The binder covers a surface of helices and loops on a Bacteroidota RNA polymerase sigma-70 factor, where hydrophobic patches lie beside charged side chains. All structures and effects described here are model predictions, untested by experiment.

Target sequence: MFTTFYSPLFLFAKSMIKSKESAEEIVSDVFIRIWERRRQLEKIENLKVYLYVSVRNAALNHLSQQKRTGTNPLEEFHAEFTSIYFDPEQLLITADMLAFIKKAIDQLPPKCKIIFKLVKEDGLKYREVAEILNLSVKTVENQVAIALQKIGNTVSFDVDKTIPFSVKNHS

Starting 71-residue minibinder: SIEERVEELRYKLESYANLHDFLRDLLAVNPDKMSERAKRLIMEFIDQVGERVMELARELEEAERKLAEEQ

Modelled complex:
């Protein structure tokens, strides 16, 4: 149970904060607060969203202590699409396709990338992501559509640009 | 432990299921913007990911049975 919630929340915290150690501290502190306030949590309709909002708020407090000015944390996310483990031995698919998809996701603009990650990797609903990030549902919908379009274009371009020469032909 | 194995399988299964859904959405968003070669390769990837999801689901079911027997 704890490991199920910990990993997505840690990755979310880390997407906002460079330091692995600080991200771990933030998530641990959020879990401690939940235990301390457990009576109030019985009133929470969506505990998952509450956890993400709590992590976001703690991360924002951490960033403000670093004297960052005028910066929107959404624009400086270091999100990675990394909780999906591809095991090439078990999938019998070339590493090239996995690399193309990962490259395409990594090239998304920061706001687009974090919204896409929360929806597609973390499995959050559009309405939930809108609440977590303080955005409209329409903004979340638009950003997911933009992300899928950009990823599709990039993957198609990279596949079509693959050099036909093989190591066998050259050697 | 069997509890750790069950948790690992649940996480991996969720990850592959999310990947499967993502790949299907990728094909659906704009089929005219992807080449036939890219579509074919993505469809092959979808099939392999779907097979892996089914394998993980069976492994998880077996591991959950073992956990129940230890209790």
């Amino acid at each position: 149970m704890f490991t199920t919630f910990y990993s997505p929340l840690f990755l979310f915290a880390k997407s906002m904060i460079k330091s692995k150690e600080s991200a771990e501290e933030i998530v641990s502190d959020v879990f401690i607060r939940i235990w301390e306030r457990r009576r109030q949590l019985e009133k929470i309709e969506n505990l998952k969203v509450y956890l993400y909002v709590s992590v976001r708020n703690a991360a924002l407090n951490h960033l403000s202590q670093q004297k960052r000015t005028g910066t929107n944390p959404l624009e400086e996310f270091h999100a990675e699409f990394t909780s999906i483990y591809f095991d090439p031995e078990q999938l019998l698919i070339t590493a090239d396709m996995l690399a193309f998809i990962k490259k395409a996701i990594d090239q998304l603009p920061p706001k687009c990338k974090i919204i896409f990650k929360l929806v597609k990797e973390d499995g959050l609903k559009y309405r939930e992501v809108a609440e977590i990030l303080n955005l409209s549902v329409k903004t979340v919908e638009n950003q997911v559509a933009i992300a899928l379009q950009k990823i599709g274009n990039t993957v198609s371009f990279d596949v079509d640009k693959t050099i036909p020469f093989s190591v066998k032909n050259h050697s | 432990s069997i509890e750790e194995r069950v948790e690992e399988l649940r996480y991996k299964l969720e990850s592959y299921a999310n990947l499967h859904d993502f790949l299907r959405d990728l094909l659906a968003v704009n089929p005219d913007k992807m080449s036939e070669r890219a579509k074919r390769l993505i469809m092959e990837f979808i099939d392999q990911v779907g097979e892996r999801v089914m394998e993980l689901a069976r492994e998880l079911e077996e591991a959950e049975r073992k956990l129940a027997e230890e209790q």

Mutations always refer to the binder. Each variant is built on and compared with the current lead, initially the starting design, and only improvements carry forward.

## Variant 1

Does binding rise after N18Y, S35Y and R52L? No, it is predicted to fall sharply. The original side chains hydrogen-bond to target E121, D160 and Q90, respectively. Losing these bonds may matter, but the variant cannot be placed reliably on the target.

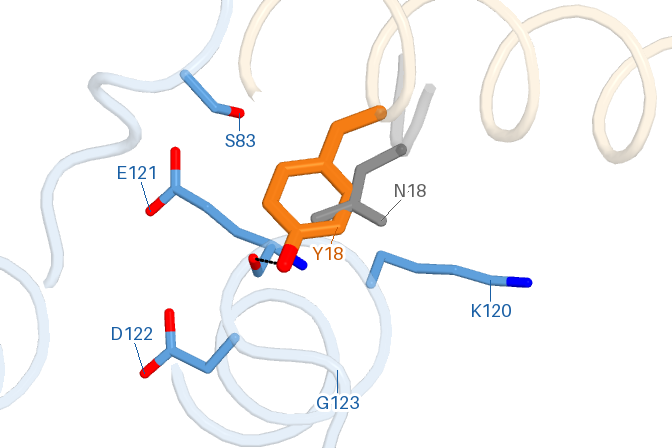
N18Y near target K120, E121 and D122, with the old side chain gray, the new one orange and target residues blue. The close-ups each come from a single predicted structure, whose polar contacts are dashed; only those that persist from model to model count as bonds in the text.

## Variant 2

Do N18K, S35L and Q48M push affinity up or down? Down, in the model. Binder K18 only grazes target E121, L35 loses the hydrogen bond to target D160, and M48 loses those to the target's L92 and I93 backbone. Nonpolar contact apparently fails to compensate.

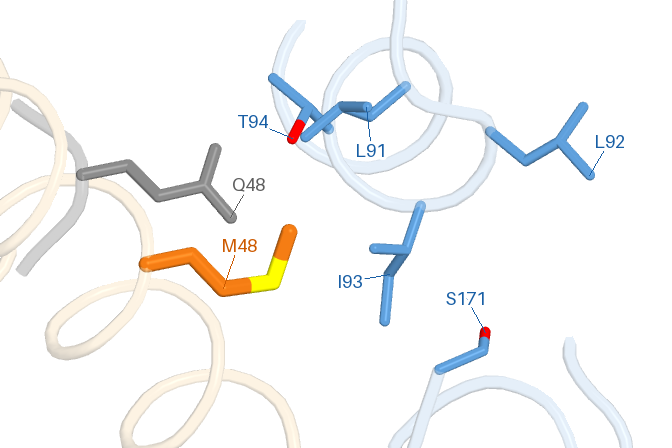
Q48M beside target L91, L92 and I93.

## Variant 3

What does Y16I do to affinity? It leaves predicted affinity about the same. Isoleucine still rests against target L91 but loses tyrosine's hydrogen bond to the target's D87 backbone, suggesting that bond is dispensable.

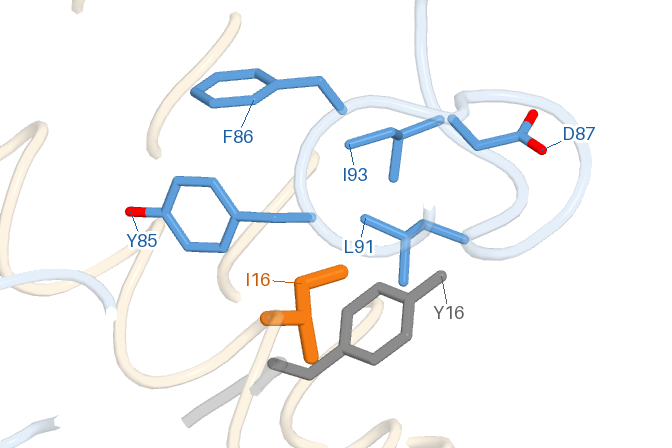
Y16I beside target D87 and L91.

## Variant 4

Is binding stronger after S15F, V29T and M34N? No, it is predicted to weaken. Binder F15 gains contacts in the target's I84–L91 stretch, T29 still meets target L148, and N34 trades packing for a hydrogen bond to target S156. Making two hydrophobic positions polar may outweigh the gain.

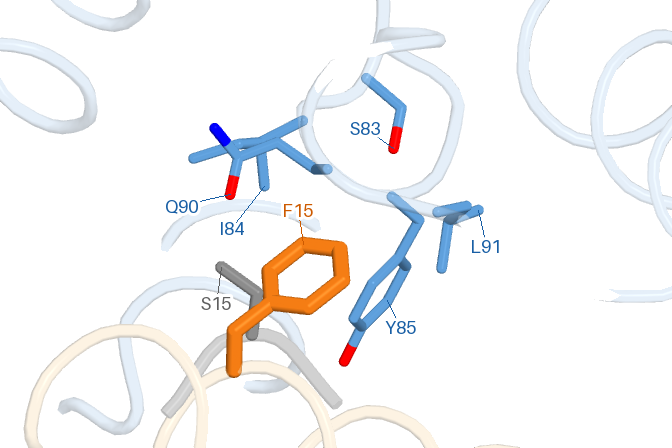
S15F near target I84, Y85, Q90 and L91.

## Variant 5

Which way do E7N, D25Y and R52G move affinity? Far down, by prediction. They remove a salt bridge to target K120 and a hydrogen bond to target Q90, and glycine may loosen the binder's second helix. Without a reliable bound structure, the cause stays uncertain.

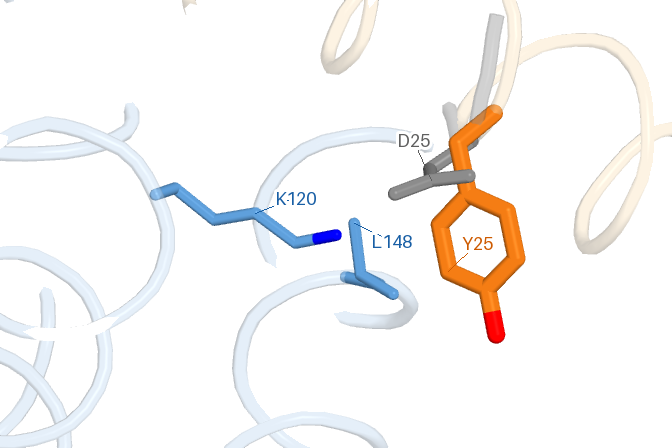
D25Y beside target K120 and L148.

## Variant 6

How do M34T, A38N and R52L affect affinity? They reduce it in the model. Binder T34 hydrogen-bonds to target S156, but binder S35 loses its backbone bond there, and L52 cannot hydrogen-bond to target Q90. Asparagine may also fit poorly in alanine's small space.

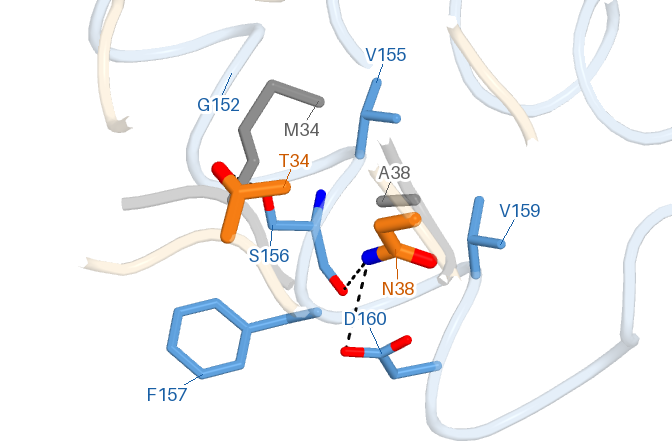
A38N and M34T near target S156 and V159.

## Variant 7

Does binding rise after S15R? Yes, predicted binding rises. Serine has no stable partner, whereas arginine reaches from the first helix to form salt bridges with target E121 and D122, hydrogen-bond to the E121 backbone and lie against target Y85. Matching this acidic patch probably explains the gain, and the variant becomes the current lead.

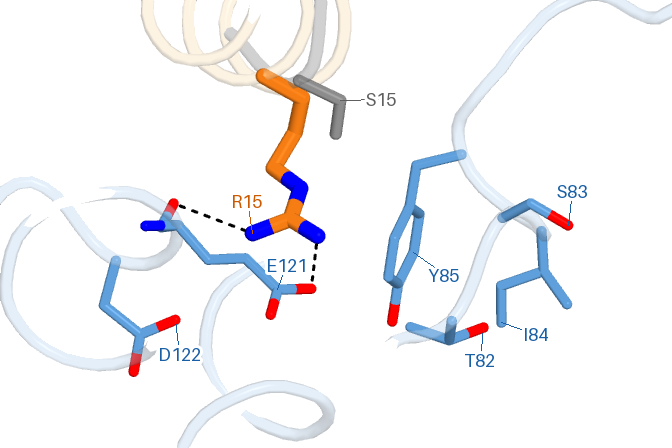
S15R near target Y85, E121 and D122.

## Variant 8

Do Y11F, I42L and F45L send affinity up or down? Up, in the model. Binder F11 keeps target T4 but releases P8, L42 stays against target M97, and L45 meets target I93, M97 and L98 without reaching I101. Leucine may fit this hydrophobic patch better, though no mutation is isolated. All three join the current lead.

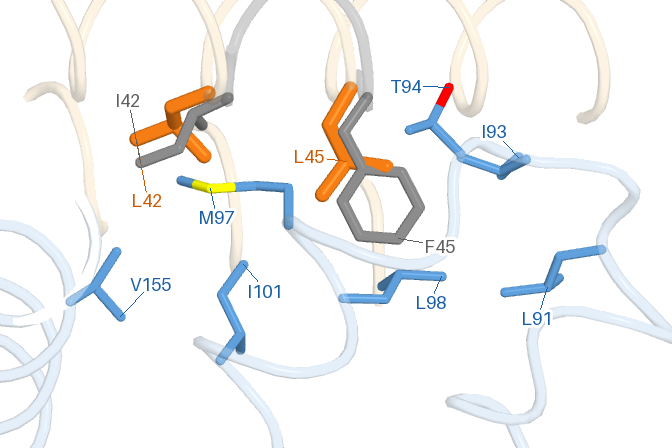
F45L and I42L near target I93, M97, L98 and I101.

## Variant 9

What do R15W, M34Y and L42M do to affinity? They lower predicted affinity. Binder W15 adds contacts with target F86 and E121, and M42 reaches target I101. Binder Y34 still touches target S156, but neighboring S35 loses its backbone bond there. Removing the charge may also hurt, although the current lead's model shows R15 touching only target I84.

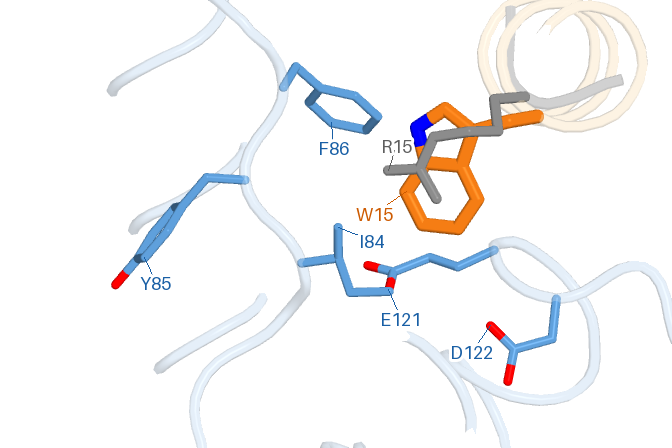
R15W near target I84, F86 and E121.

## Variant 10

Does binding strengthen with R37L, A38T and L41M? No, it is predicted to stay roughly flat. Binder L37 adds target I163, T38 keeps alanine's partners, and M41 retains target M97 but loses V159. These small changes may cancel.

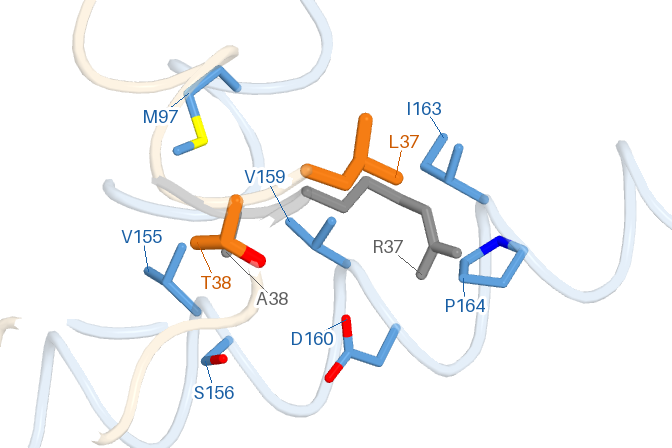
R37L and A38T near target S156, V159 and I163.

## Variant 11

In which direction do E4A, Y16R and L41R move affinity? Up, by prediction. Binder R41 forms a salt bridge with target D96 while still lying against M97, a plausible benefit of a long chain with a charged tip. Binder R16 trades contact with target L91 for a hydrogen bond to the I84 backbone, so the credit may be shared. Binder position 4 has no lasting contact either way. All three enter the current lead.

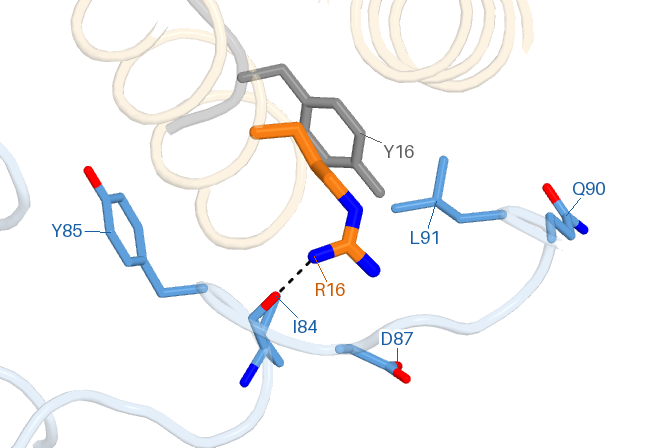
Y16R near target I84, D87 and L91.

## Variant 12

What happens to affinity with E8F, E61R and K66E? Computed affinity hardly changes. Binder F8 gains contact with target I84, perhaps offset by losses elsewhere, while binder positions 61 and 66 do not engage the target.

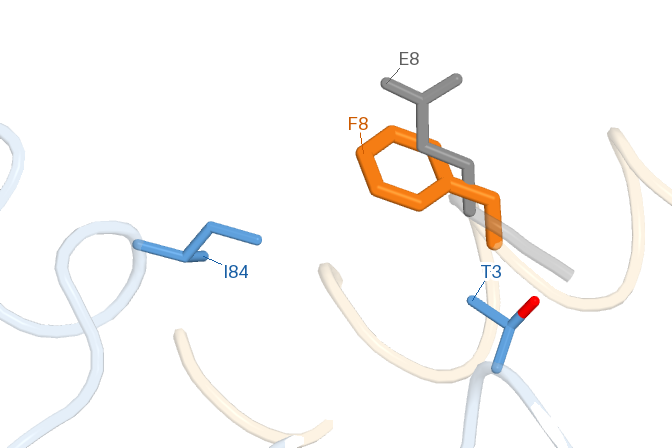
E8F near target T3 and I84.

## Variant 13

Does binding rise after M34F, R37N and A38V? No, it stays about level in the model. Binder N37 loses arginine's bonds to the target's V159 and T162 backbone, and V38 keeps only target V159. New contacts from binder F34 and K33 around target G152 may compensate.

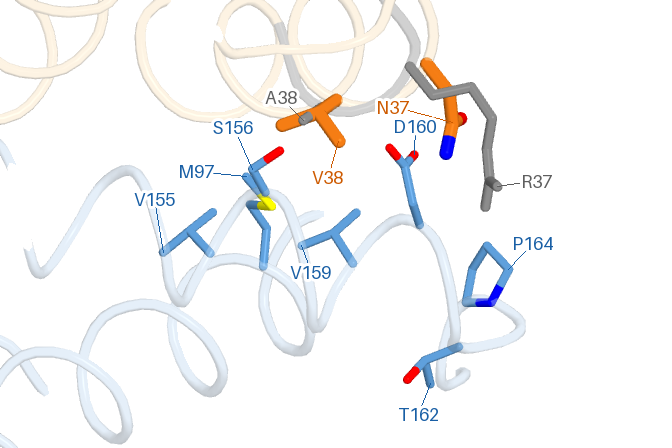
R37N and A38V near target S156, V159 and T162.

## Variant 14

Do E7T, K12V and A38K push affinity up or down? Down, by prediction. Binder T7 loses hydrogen bonds to target M1 and T4, while V12 still meets target I84. Binder K38 exchanges packing against target S156 and V159 for a bond to the V155 backbone, and may be too long here.

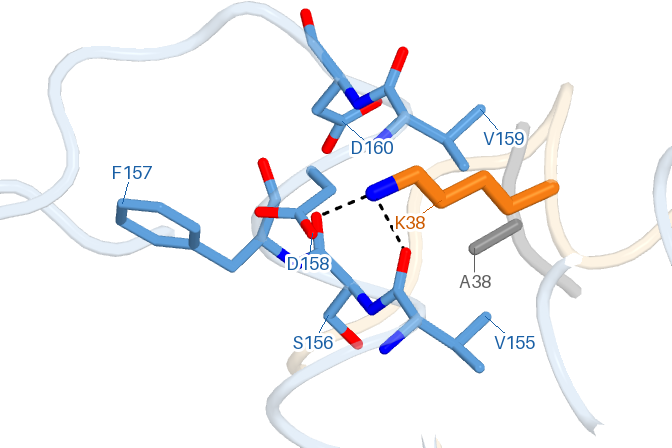
A38K near target V155, S156 and V159.

## Variant 15

How do L19V, L26F and R52A change affinity? They greatly reduce predicted affinity. Binder V19 shifts from target Y85 and L98 to S83 and I84, F26 adds target G152, and A52 loses target Q90. Binder R15 and R16 also lose hydrogen bonds, suggesting that the resized side chains unsettle the first helix.

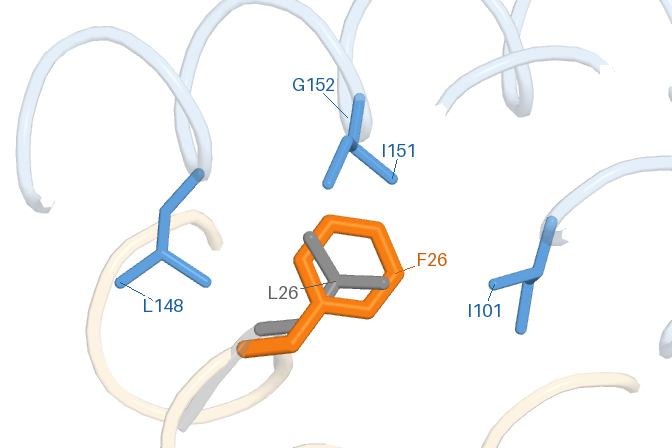
L26F near target L148, I151 and G152.

## Variant 16

Is binding tighter after F11R, R16Y and N18G? No, it is predicted to fall. Binder R11 abandons target P8 and I84, while Y16 and G18 lose bonds to the backbone of target I84 and E121, respectively. The first helix probably loses too much grip.

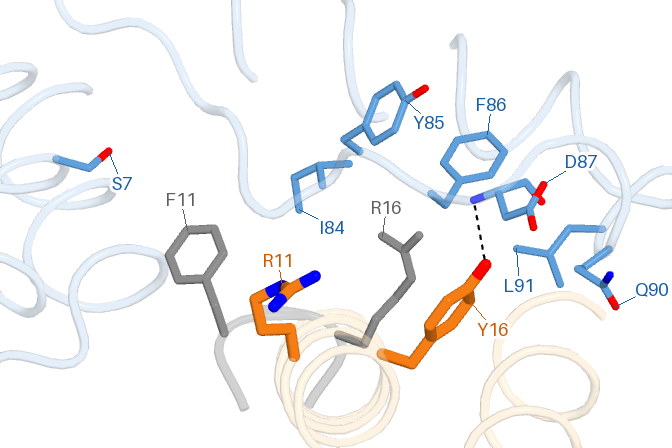
R16Y and F11R near target I84, D87 and Q90.

## Variant 17

Which way does affinity go with E7D, R15P and R52V? Down, in the model. The shorter binder D7 misses target M1 and T4, and P15 gives up target E121 and D122. Proline may also distort the helix. Binder V52 adds target F86, apparently too little to compensate.

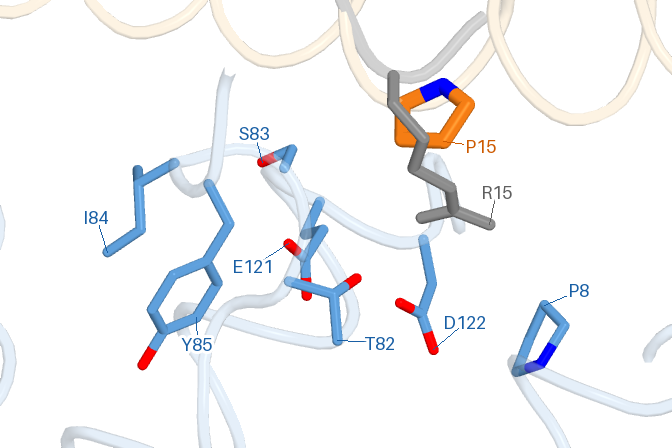
R15P near target S83, E121 and D122.

## Variant 18

What do A38S, V49Y and R52L do to affinity? They reduce computed affinity. Binder S38 gains a hydrogen bond to target S156, Y49 moves from target L91 to F86, and L52 picks up target L91. Binder F11, R15 and R16 all lose contacts, perhaps because the bulky tyrosine displaces the target's loop.

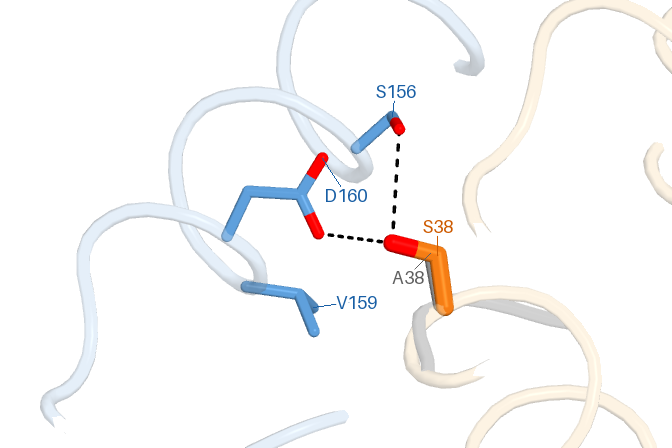
A38S near target S156, V159 and D160.

## What the target wants

The best design is variant 11, predicted to bind far better than the start, with a confidently modelled interface. It carries E4A, Y11F, S15R, Y16R, L41R, I42L and F45L.

Final sequence: SIEARVEELRFKLERRANLHDFLRDLLAVNPDKMSERAKRRLMELIDQVGERVMELARELEEAERKLAEEQ

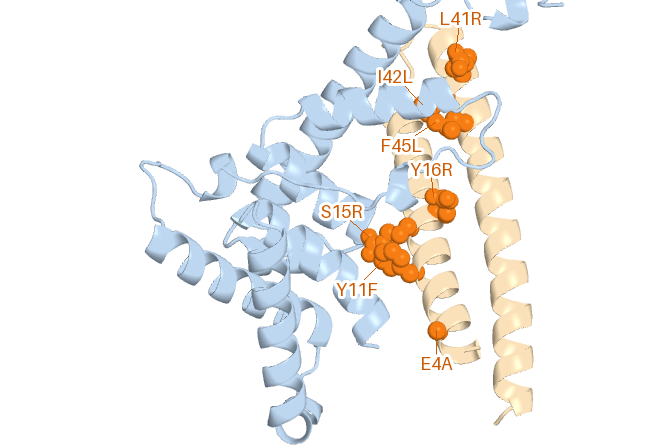
The final complex, with the target pale blue, the binder pale orange and side chains that differ from the start as orange spheres.

The predictions favor a hydrophobic core. Binder F22, L26 and V29 gather around target L148, with F22 (never mutated) also reaching target I101, I105 and F116. Binder L19, L42 and L45 cover target M97 and L98.

Around this core, they favor complementary charges and hydrogen bonds. The clearest case is binder R15 facing target E121 and D122. Evidence from combined mutations supports binder R41 at target D96, D25 at target K120, and hydrogen bonding through binder E7, R16, N18 and S35.

The predictions discourage replacing binder N18, S35 or R52, since every variant doing so fares worse, though always alongside other mutations. The same caveat applies to avoiding aromatics or proline at binder position 15, lysine or asparagine at 38, and resized side chains at 19 and 26. An added contact alone does not ensure better predicted binding.